Biochemist: The target is an Rrf2-family transcriptional regulator from Deferribacterales: MAEYITREVDYAIRIVAYLAGKDERIKIDEICKKLYLKRPFVIKIIHKLNKCHILKTYTGKNGGILLAMDVSELSLYDIFQCLGFKTTINICTEKPEHCELNPICNITTFFAGIEKSLVNKLKNAKIKDFIFNDEDLNKM

The starting design is a 76-residue minibinder: GSRAERVRRLLRAFDAILNRMFEEAERGMGEPGQEEAEDLLEEPMMAFAALQSRAEAEEDLEEVERLVRQWLRRLQ

The two are predicted to dock like this:
């Protein structure tokens, strides 16, 4: 079964949610260990999130990773946009010129409505609501 | 200025190299000896992030340019 959200987006949300609960710089090794993620994948995702200014990196002995946005302002939509994830469900809504039945296609109109609702829900989904419970993470 | 533009171009080249390294590391995950290759990813990624931040703030662009060029030479 193919999932709608890519592995990269899923793991980016996990990384950001983990960092959102921290008030100190976090080492990449800790992220990998706590979230059971492979190091090359974590480094790639951190690289992308840094380029989008969702997180900030600090070099040196006391360096690490911190979230760069307020947890009440940072949304799942911001993460989706950073990673270039398209929220379209139907090819005709993404590329209307490629749909043979456009502009008379009620199917395209239906899916455009769903896609708009999805975008609105993602924009309202703030990271503060997904911060990991430290007790649950320590039991894993 | 022209130095800021040159630094941004060099950072794009640095970014491109990093992305190739990430892709290569992902293809090689689980193979013998890959742990050392994976360890070589963090330092240049962290350096890129710090240098990009300084470039965006236009801080010490001469030093930033020298360091980006040094990384480009090391990584090819």
């Amino acid at each position: 079964m193919a999932e709608y959200i890519t592995r990269e987006v899923d793991y980016a949300i996990r990384i950001v949610a983990y960092l959102a609960g921290k008030d100190e710089r976090i080492k990449i090794d800790e992220i990998c260990k706590k979230l059971y993620l492979k190091r090359p994948f974590v480094i790639k995702i951190i690289h992308k999130l840094n380029k989008c200014h969702i997180l900030k990196t600090y070099t040196g002995k006391n360096g690490g990773i911190l979230l760069a946005m307020d947890v009440s302002e940072l949304s799942l939509y911001d993460i989706f946009q950073c990673l270039g994830f398209k929220t379209t469900i139907n090819i005709c809504t993404e590329k209307p010129e490629h749909c043979e039945l456009n502009p008379i296609c009620n199917i395209t109109t239906f899916f455009a409505g769903i896609e708009k609702s999805l975008v609105n829900k993602l924009k309202n989904a703030k990271i503060k609501d997904f911060i990991f419970n430290d007790e649950d993470l320590n039991k894993m | 200025g022209s130095r800021a533009e040159r630094v941004r171009r060099l950072l794009r080249a640095f970014d491109a190299i990093l992305n190739r390294m990430f892709e290569e590391a992902e293809r090689g995950m689980g193979e013998p000896g890959q742990e050392e290759a994976e360890d070589l990813l963090e330092e240049p990624m962290m350096a890129f992030a710090a240098l990009q931040s300084r470039a965006e703030a236009e801080e010490d662009l001469e030093e930033v340019e020298r360091l980006v060029r040094q990384w480009l030479r090391r990584l090819q």

How does it sit?

Structural biologist: Its first two helices cover the target helix carrying Pro40, Ile43 and His47 and reach the strand residues Thr57 and Ile65. Acidic binder side chains pair with the target's Arg39, Lys44 and Lys51. Every structure and binding outcome here is computed, not measured.

Biochemist: The first trial makes Glu26Phe and Glu38Phe. Binder Glu26 touches target Phe41 and pairs with Lys44, while binder Glu38 rests on target Pro40. Tell me if these edits compromise predicted binding.

Structural biologist: Yes, severely, and no reliable complex emerges. Replacing acids with bulky rings probably suits this basic patch poorly.

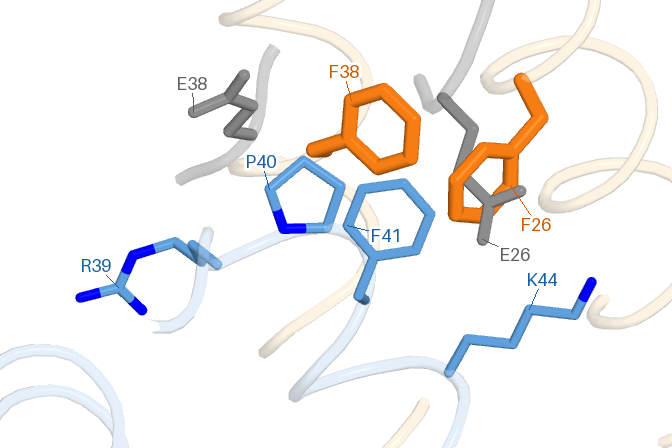
Glu26Phe and Glu38Phe near target Pro40, Phe41 and Lys44, with old side chains gray, new ones orange and target residues blue. Each close-up shows one of several predicted models, with close polar atoms joined by dashes; the text follows the consensus of the predictions, so the two can differ.

Biochemist: Binder Leu18 grazes target His47, and binder Phe48 lies against His47 and Lys51. Are Leu18Ile and Phe48Tyr likely to make the binder stickier?

Structural biologist: No, it is predicted to be less sticky. Ile18 now rests on His47 and Tyr48 keeps both partners, so the contacts don't explain the loss.

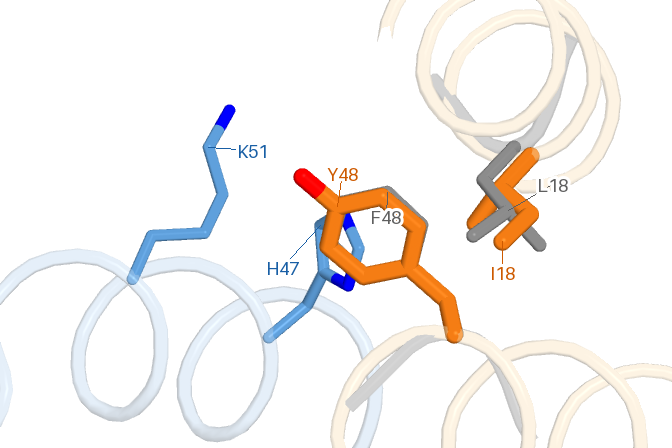
Leu18Ile and Phe48Tyr beside target His47 and Lys51.

Biochemist: Next come Met29Glu, Met45Phe and Met46Phe. On the target, Met29 touches Lys38 and Pro40; Met45 touches Ile43, Ile46 and His47; and Met46 touches Thr57, Thr59 and Ile65. Is modelled binding worse or better?

Structural biologist: Better, making this the running best. Glu29 forms a salt bridge with Lys38. Phe45 adds target Ile28, Thr57 and Ile65, while Phe46 adds Ile28 and Tyr58. The rings plausibly fill this largely hydrophobic surface more fully, though no edit can be credited alone.

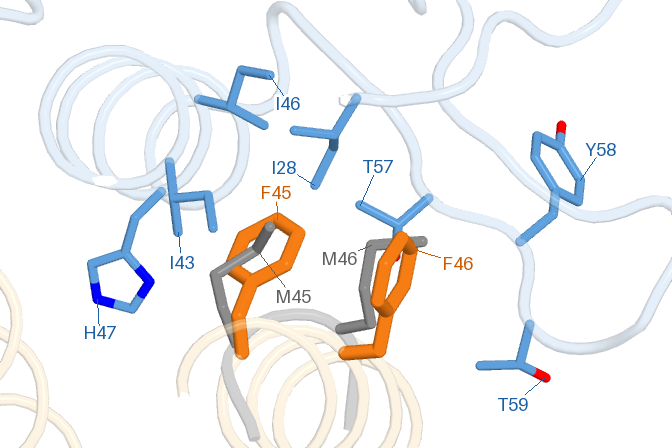
Met45Phe and Met46Phe against target Ile28, Ile43, Ile46 and Thr57.

Biochemist: Binder Ile17 has no lasting target contact. True or false: the Ile17Val variant is predicted to bind less tightly than the running best.

Structural biologist: False; predicted binding is roughly equal. Valine also stays clear of the target, and the edit isn't kept.

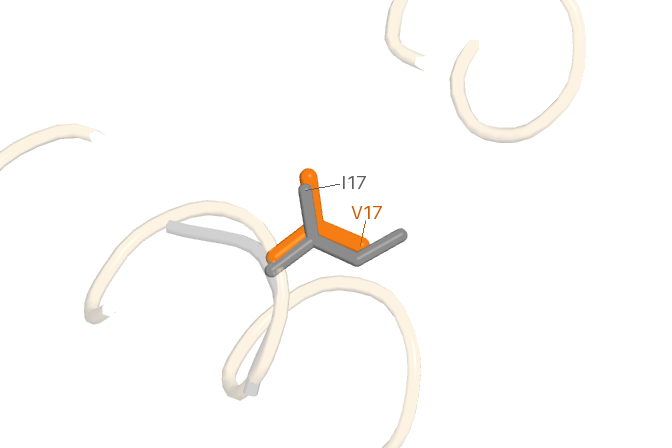
Ile17Val, with no target residue close enough to draw.

Biochemist: Binder Glu42 touches target Ile28 and pairs with Arg39, near the like-charged Asp29. Phe45 spans the hydrophobic patch. Is predicted binding preserved with Glu42Asp and Phe45Ala?

Structural biologist: No, it's greatly reduced. Asp42 keeps the salt bridge but loses Ile28, and Ala45 only brushes Ile43. Removing the ring probably leaves a hollow, though the shorter acid may contribute.

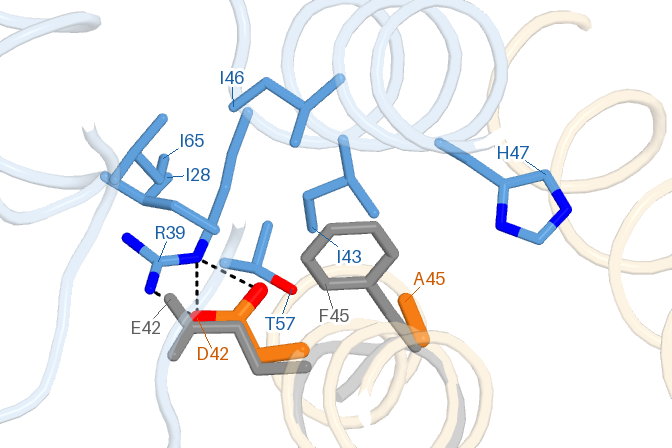
Glu42Asp and Phe45Ala near target Ile28, Arg39 and Ile43.

Biochemist: Binder Ile17 and Gly28 sit off the interface, and Phe45 within it. How would you characterise the impact of Ile17Thr, Gly28Ala and Phe45Met on the modelled bound state?

Structural biologist: It is essentially unaltered, so the running best stands. Thr17 and Ala28 make no steady contact, and Met45 reaches only target Ile43, Ile46 and His47. Methionine apparently suffices, unless the other edits offset a loss.

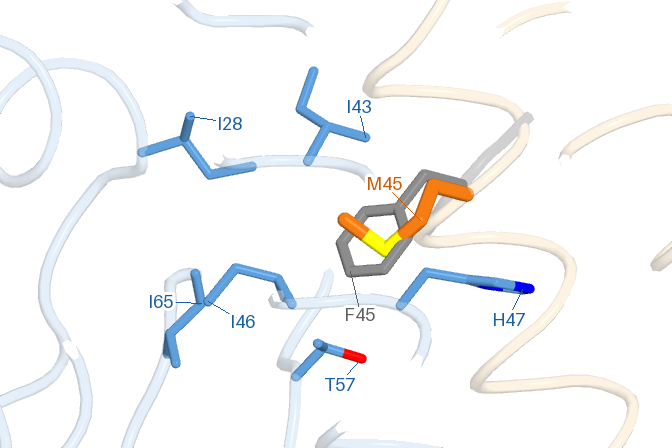
Phe45Met among target Ile43, Ile46 and His47.

Biochemist: Binder Ala25, Glu26 and Glu38 all touch target Pro40, with Glu26 also meeting Phe41 and Lys44. Tell me if Ala25Gly, Glu26His and Glu38Phe compromise predicted binding.

Structural biologist: Yes, heavily, leaving no trustworthy placement. The same two acids are gone again, and glycine may loosen the helix.

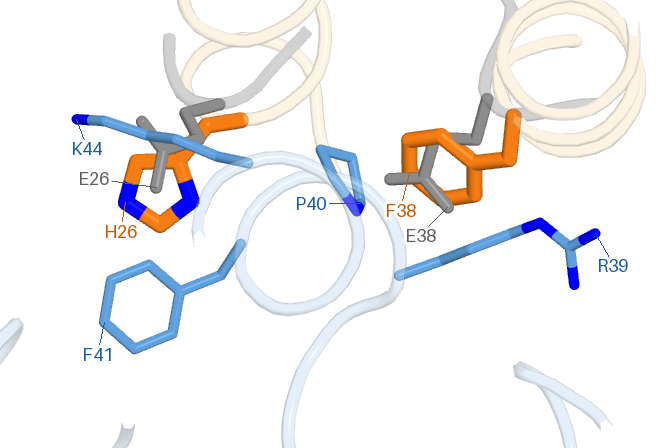
Glu26His and Glu38Phe near target Arg39, Pro40, Phe41 and Lys44.

Biochemist: With binder Ala25 on target Pro40 and Phe45 on the hydrophobic patch, are Ala25Met and Phe45Trp likely to make it stickier?

Structural biologist: No, far less sticky in the prediction. Trp45 hydrogen-bonds to His47 but loses Ile65, and Met25 hardly reaches Pro40. Binder Glu26 and Leu41 also leave Pro40, suggesting that extra bulk pushes the helices out of place.

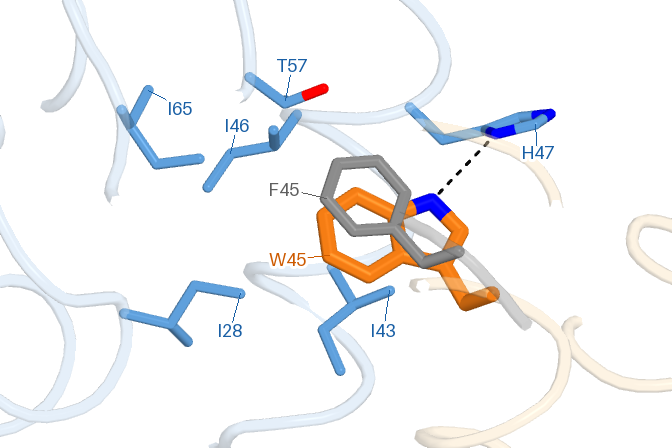
Phe45Trp beside target Ile43, His47 and Ile65.

Biochemist: Binder Gln52 skims target Asn50 and Lys51. Is computed binding worse or better with Gln52Leu?

Structural biologist: Better, and it becomes the running best. Leu52 settles against Lys51, probably because leucine suits the hydrocarbon stem of lysine.

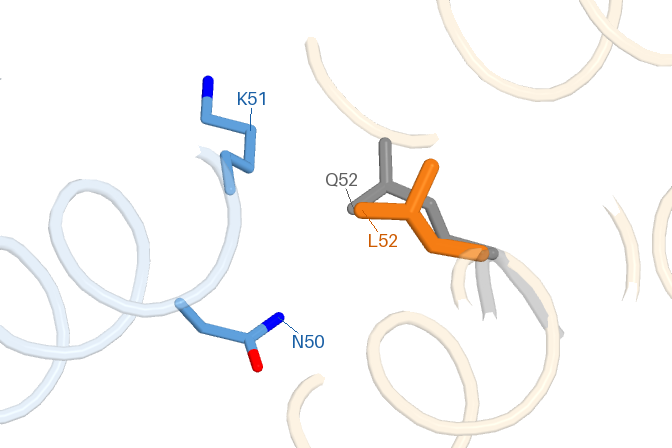
Gln52Leu beside target Asn50 and Lys51.

Biochemist: Binder Ile17, Glu24 and Leu67 lack steady target contacts. True or false: Ile17Val, Glu24Arg and Leu67Glu together loosen predicted binding.

Structural biologist: False; it is about equal in the model. The replacements also stay off the interface, and none is retained.

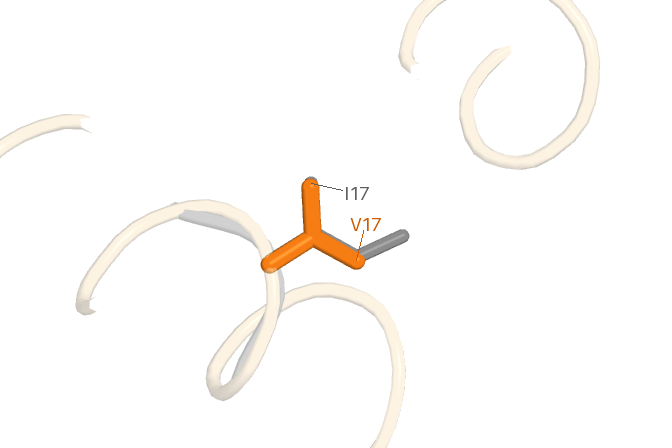
Ile17Val, without any target residue in drawing range.

Biochemist: Binder Glu23 pairs with target Lys44 and lies near the like-charged Glu8. Is predicted binding preserved with Glu23Pro?

Structural biologist: No, it falls sharply, with no dependable pose. Proline removes the charge and lacks the backbone hydrogen that helices use, so it probably distorts the first helix too.

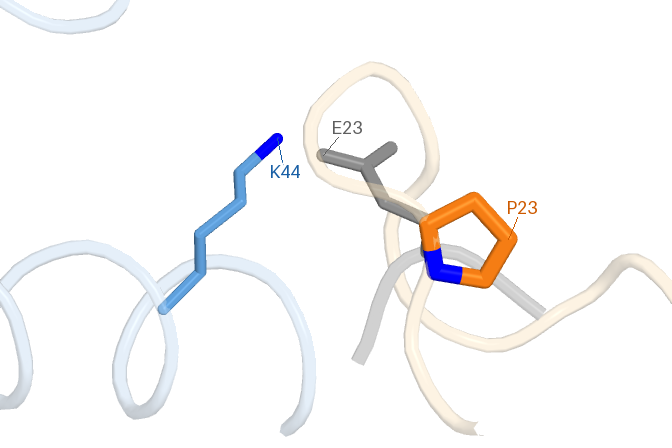
Glu23Pro near target Lys44, with the variant laid onto the earlier design's pose.

Biochemist: Now Glu23Pro comes with Arg54Ala and Val68Ala, at binder positions without steady target contacts. How would you characterise their impact on the modelled bound state?

Structural biologist: It is strongly destabilised, again without a credible pose. The proline alone did as much, so these alanines offer no apparent rescue.

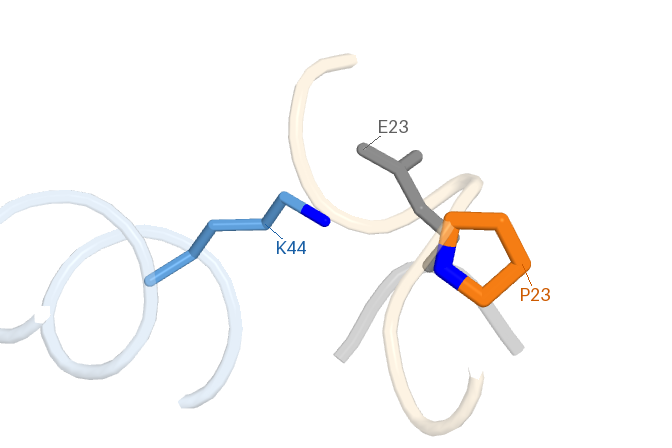
Glu23Pro beside target Lys44.

Biochemist: Binder Glu26 meets target Phe41 and Lys44, while Phe46 covers target Ile28, Thr57, Tyr58, Thr59 and Ile65. Tell me if Glu26Pro and Phe46His compromise predicted binding.

Structural biologist: Yes, drastically, and the binder's placement becomes uncertain. Proline may disrupt both helix and salt bridge, while histidine may be too polar for that surface.

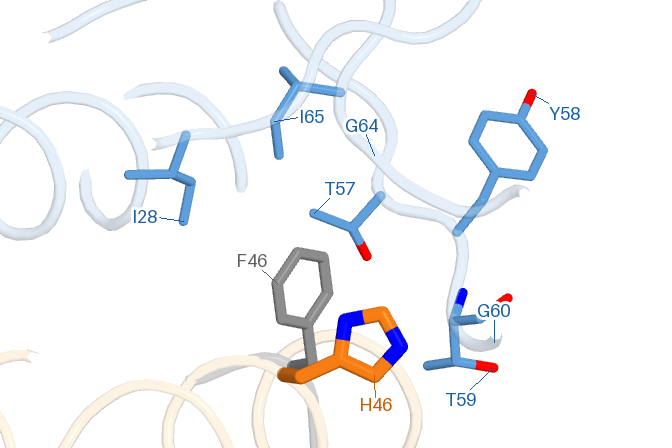
Phe46His near target Ile28, Thr57, Tyr58, Thr59 and Ile65, with the variant laid onto the earlier design's pose.

Biochemist: Binder Glu26 pairs with target Lys44, Glu29 touches Lys38, and Phe48 rests on His47 and Lys51. Are Glu26Gln, Glu29Arg and Phe48Ile likely to make it stickier?

Structural biologist: No, the prediction is much less sticky, with no convincing complex. Losing two acids and adding arginine probably clashes with the lysines' positive charge, though losing the ring could matter too.

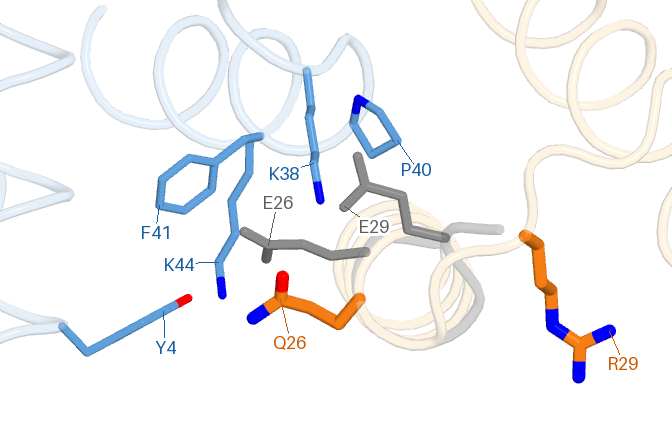
Glu26Gln and Glu29Arg near target Lys38, Pro40, Phe41 and Lys44.

Biochemist: Binder Ala25 sits on target Pro40. Is modelled binding worse or better with Ala25Ser?

Structural biologist: Far worse. Ser25 still touches Pro40, but binder Glu26 loses target Phe41 and Phe45 loses Ile65. A hydroxyl may fit poorly against the nonpolar proline ring, and serine favors helices less than alanine does.

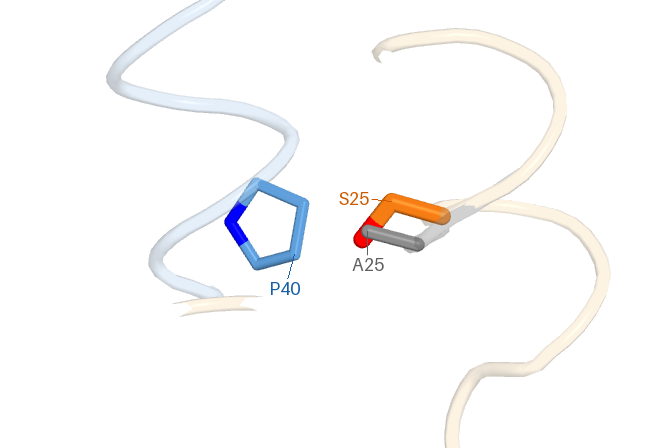
Ala25Ser against target Pro40.

Biochemist: Binder Gln70, in the third helix, has no stable target contact. True or false: the Gln70Glu variant is predicted to bind less tightly.

Structural biologist: False; computed binding is much the same, and the edit is dropped. Glu70 doesn't engage the target either, so its charge probably finds no partner.

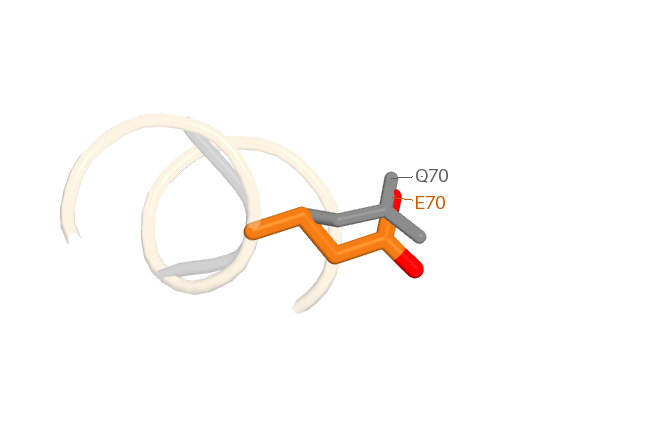
Gln70Glu, with no target residue near enough to show.

Biochemist: Neither Gly28 nor Pro44 of the binder steadily touches the target. Is predicted binding preserved with Gly28Ala and Pro44Ala?

Structural biologist: Preserved and improved, so both are kept. Neither alanine makes lasting contact, but target Arg39 gains a salt bridge from binder Glu38 and a backbone hydrogen bond with Glu35, while Phe45 loses Ile65. Alanine probably steadies the helices, though the two edits' shares are unresolved.

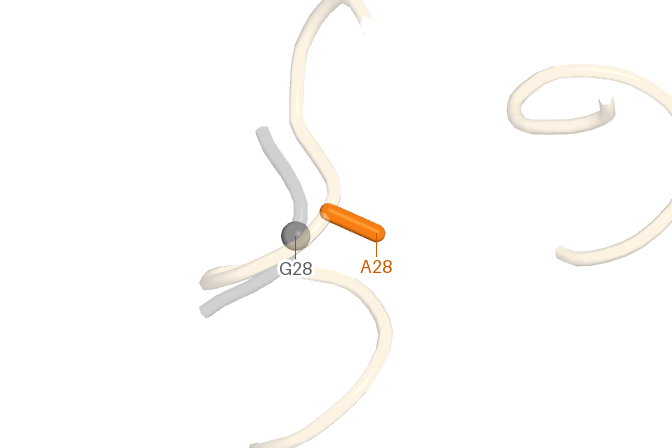
Gly28Ala, with no target residue close enough to draw.

Biochemist: Which design is best overall?

Structural biologist: That one, carrying Gly28Ala, Met29Glu, Pro44Ala, Met45Phe, Met46Phe and Gln52Leu. It has a confidently modelled interface and is predicted to bind far better than the start: GSRAERVRRLLRAFDAILNRMFEEAERAEGEPGQEEAEDLLEEAFFAFAALLSRAEAEEDLEEVERLVRQWLRRLQ

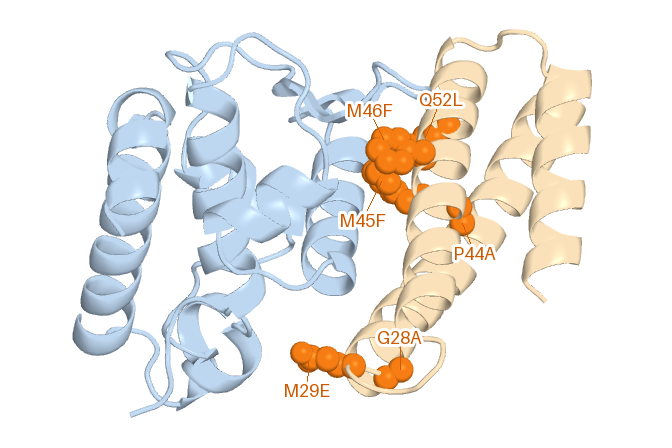
The whole final complex, with the target pale blue, the binder pale orange and side chains that differ from the start as orange spheres.

Biochemist: What does this target want from a binder?

Structural biologist: The predictions favor a hydrophobic center ringed by acids. Phenylalanines at binder positions 45 and 46 cover the patch around target Ile28, Ile43 and Thr57, though methionine may serve at 45. Phe22 and Phe48 flank target His47, Leu52 lies on Lys51, and small, nonpolar Ala25 fits Pro40. Acids belong at 15 for Lys51, at 23 and 26 for Lys44, at 29 for Lys38, and at 38, 39 and 42 for Arg39. Helix-friendly alanines at 28 and 44 are favored together.

The predictions argue against proline at 23 and serine at 25. More tentatively, since those edits came in groups, they disfavor replacing the acids at 26, 29 and 38, putting alanine or tryptophan at 45, or swapping the phenylalanines at 46 and 48.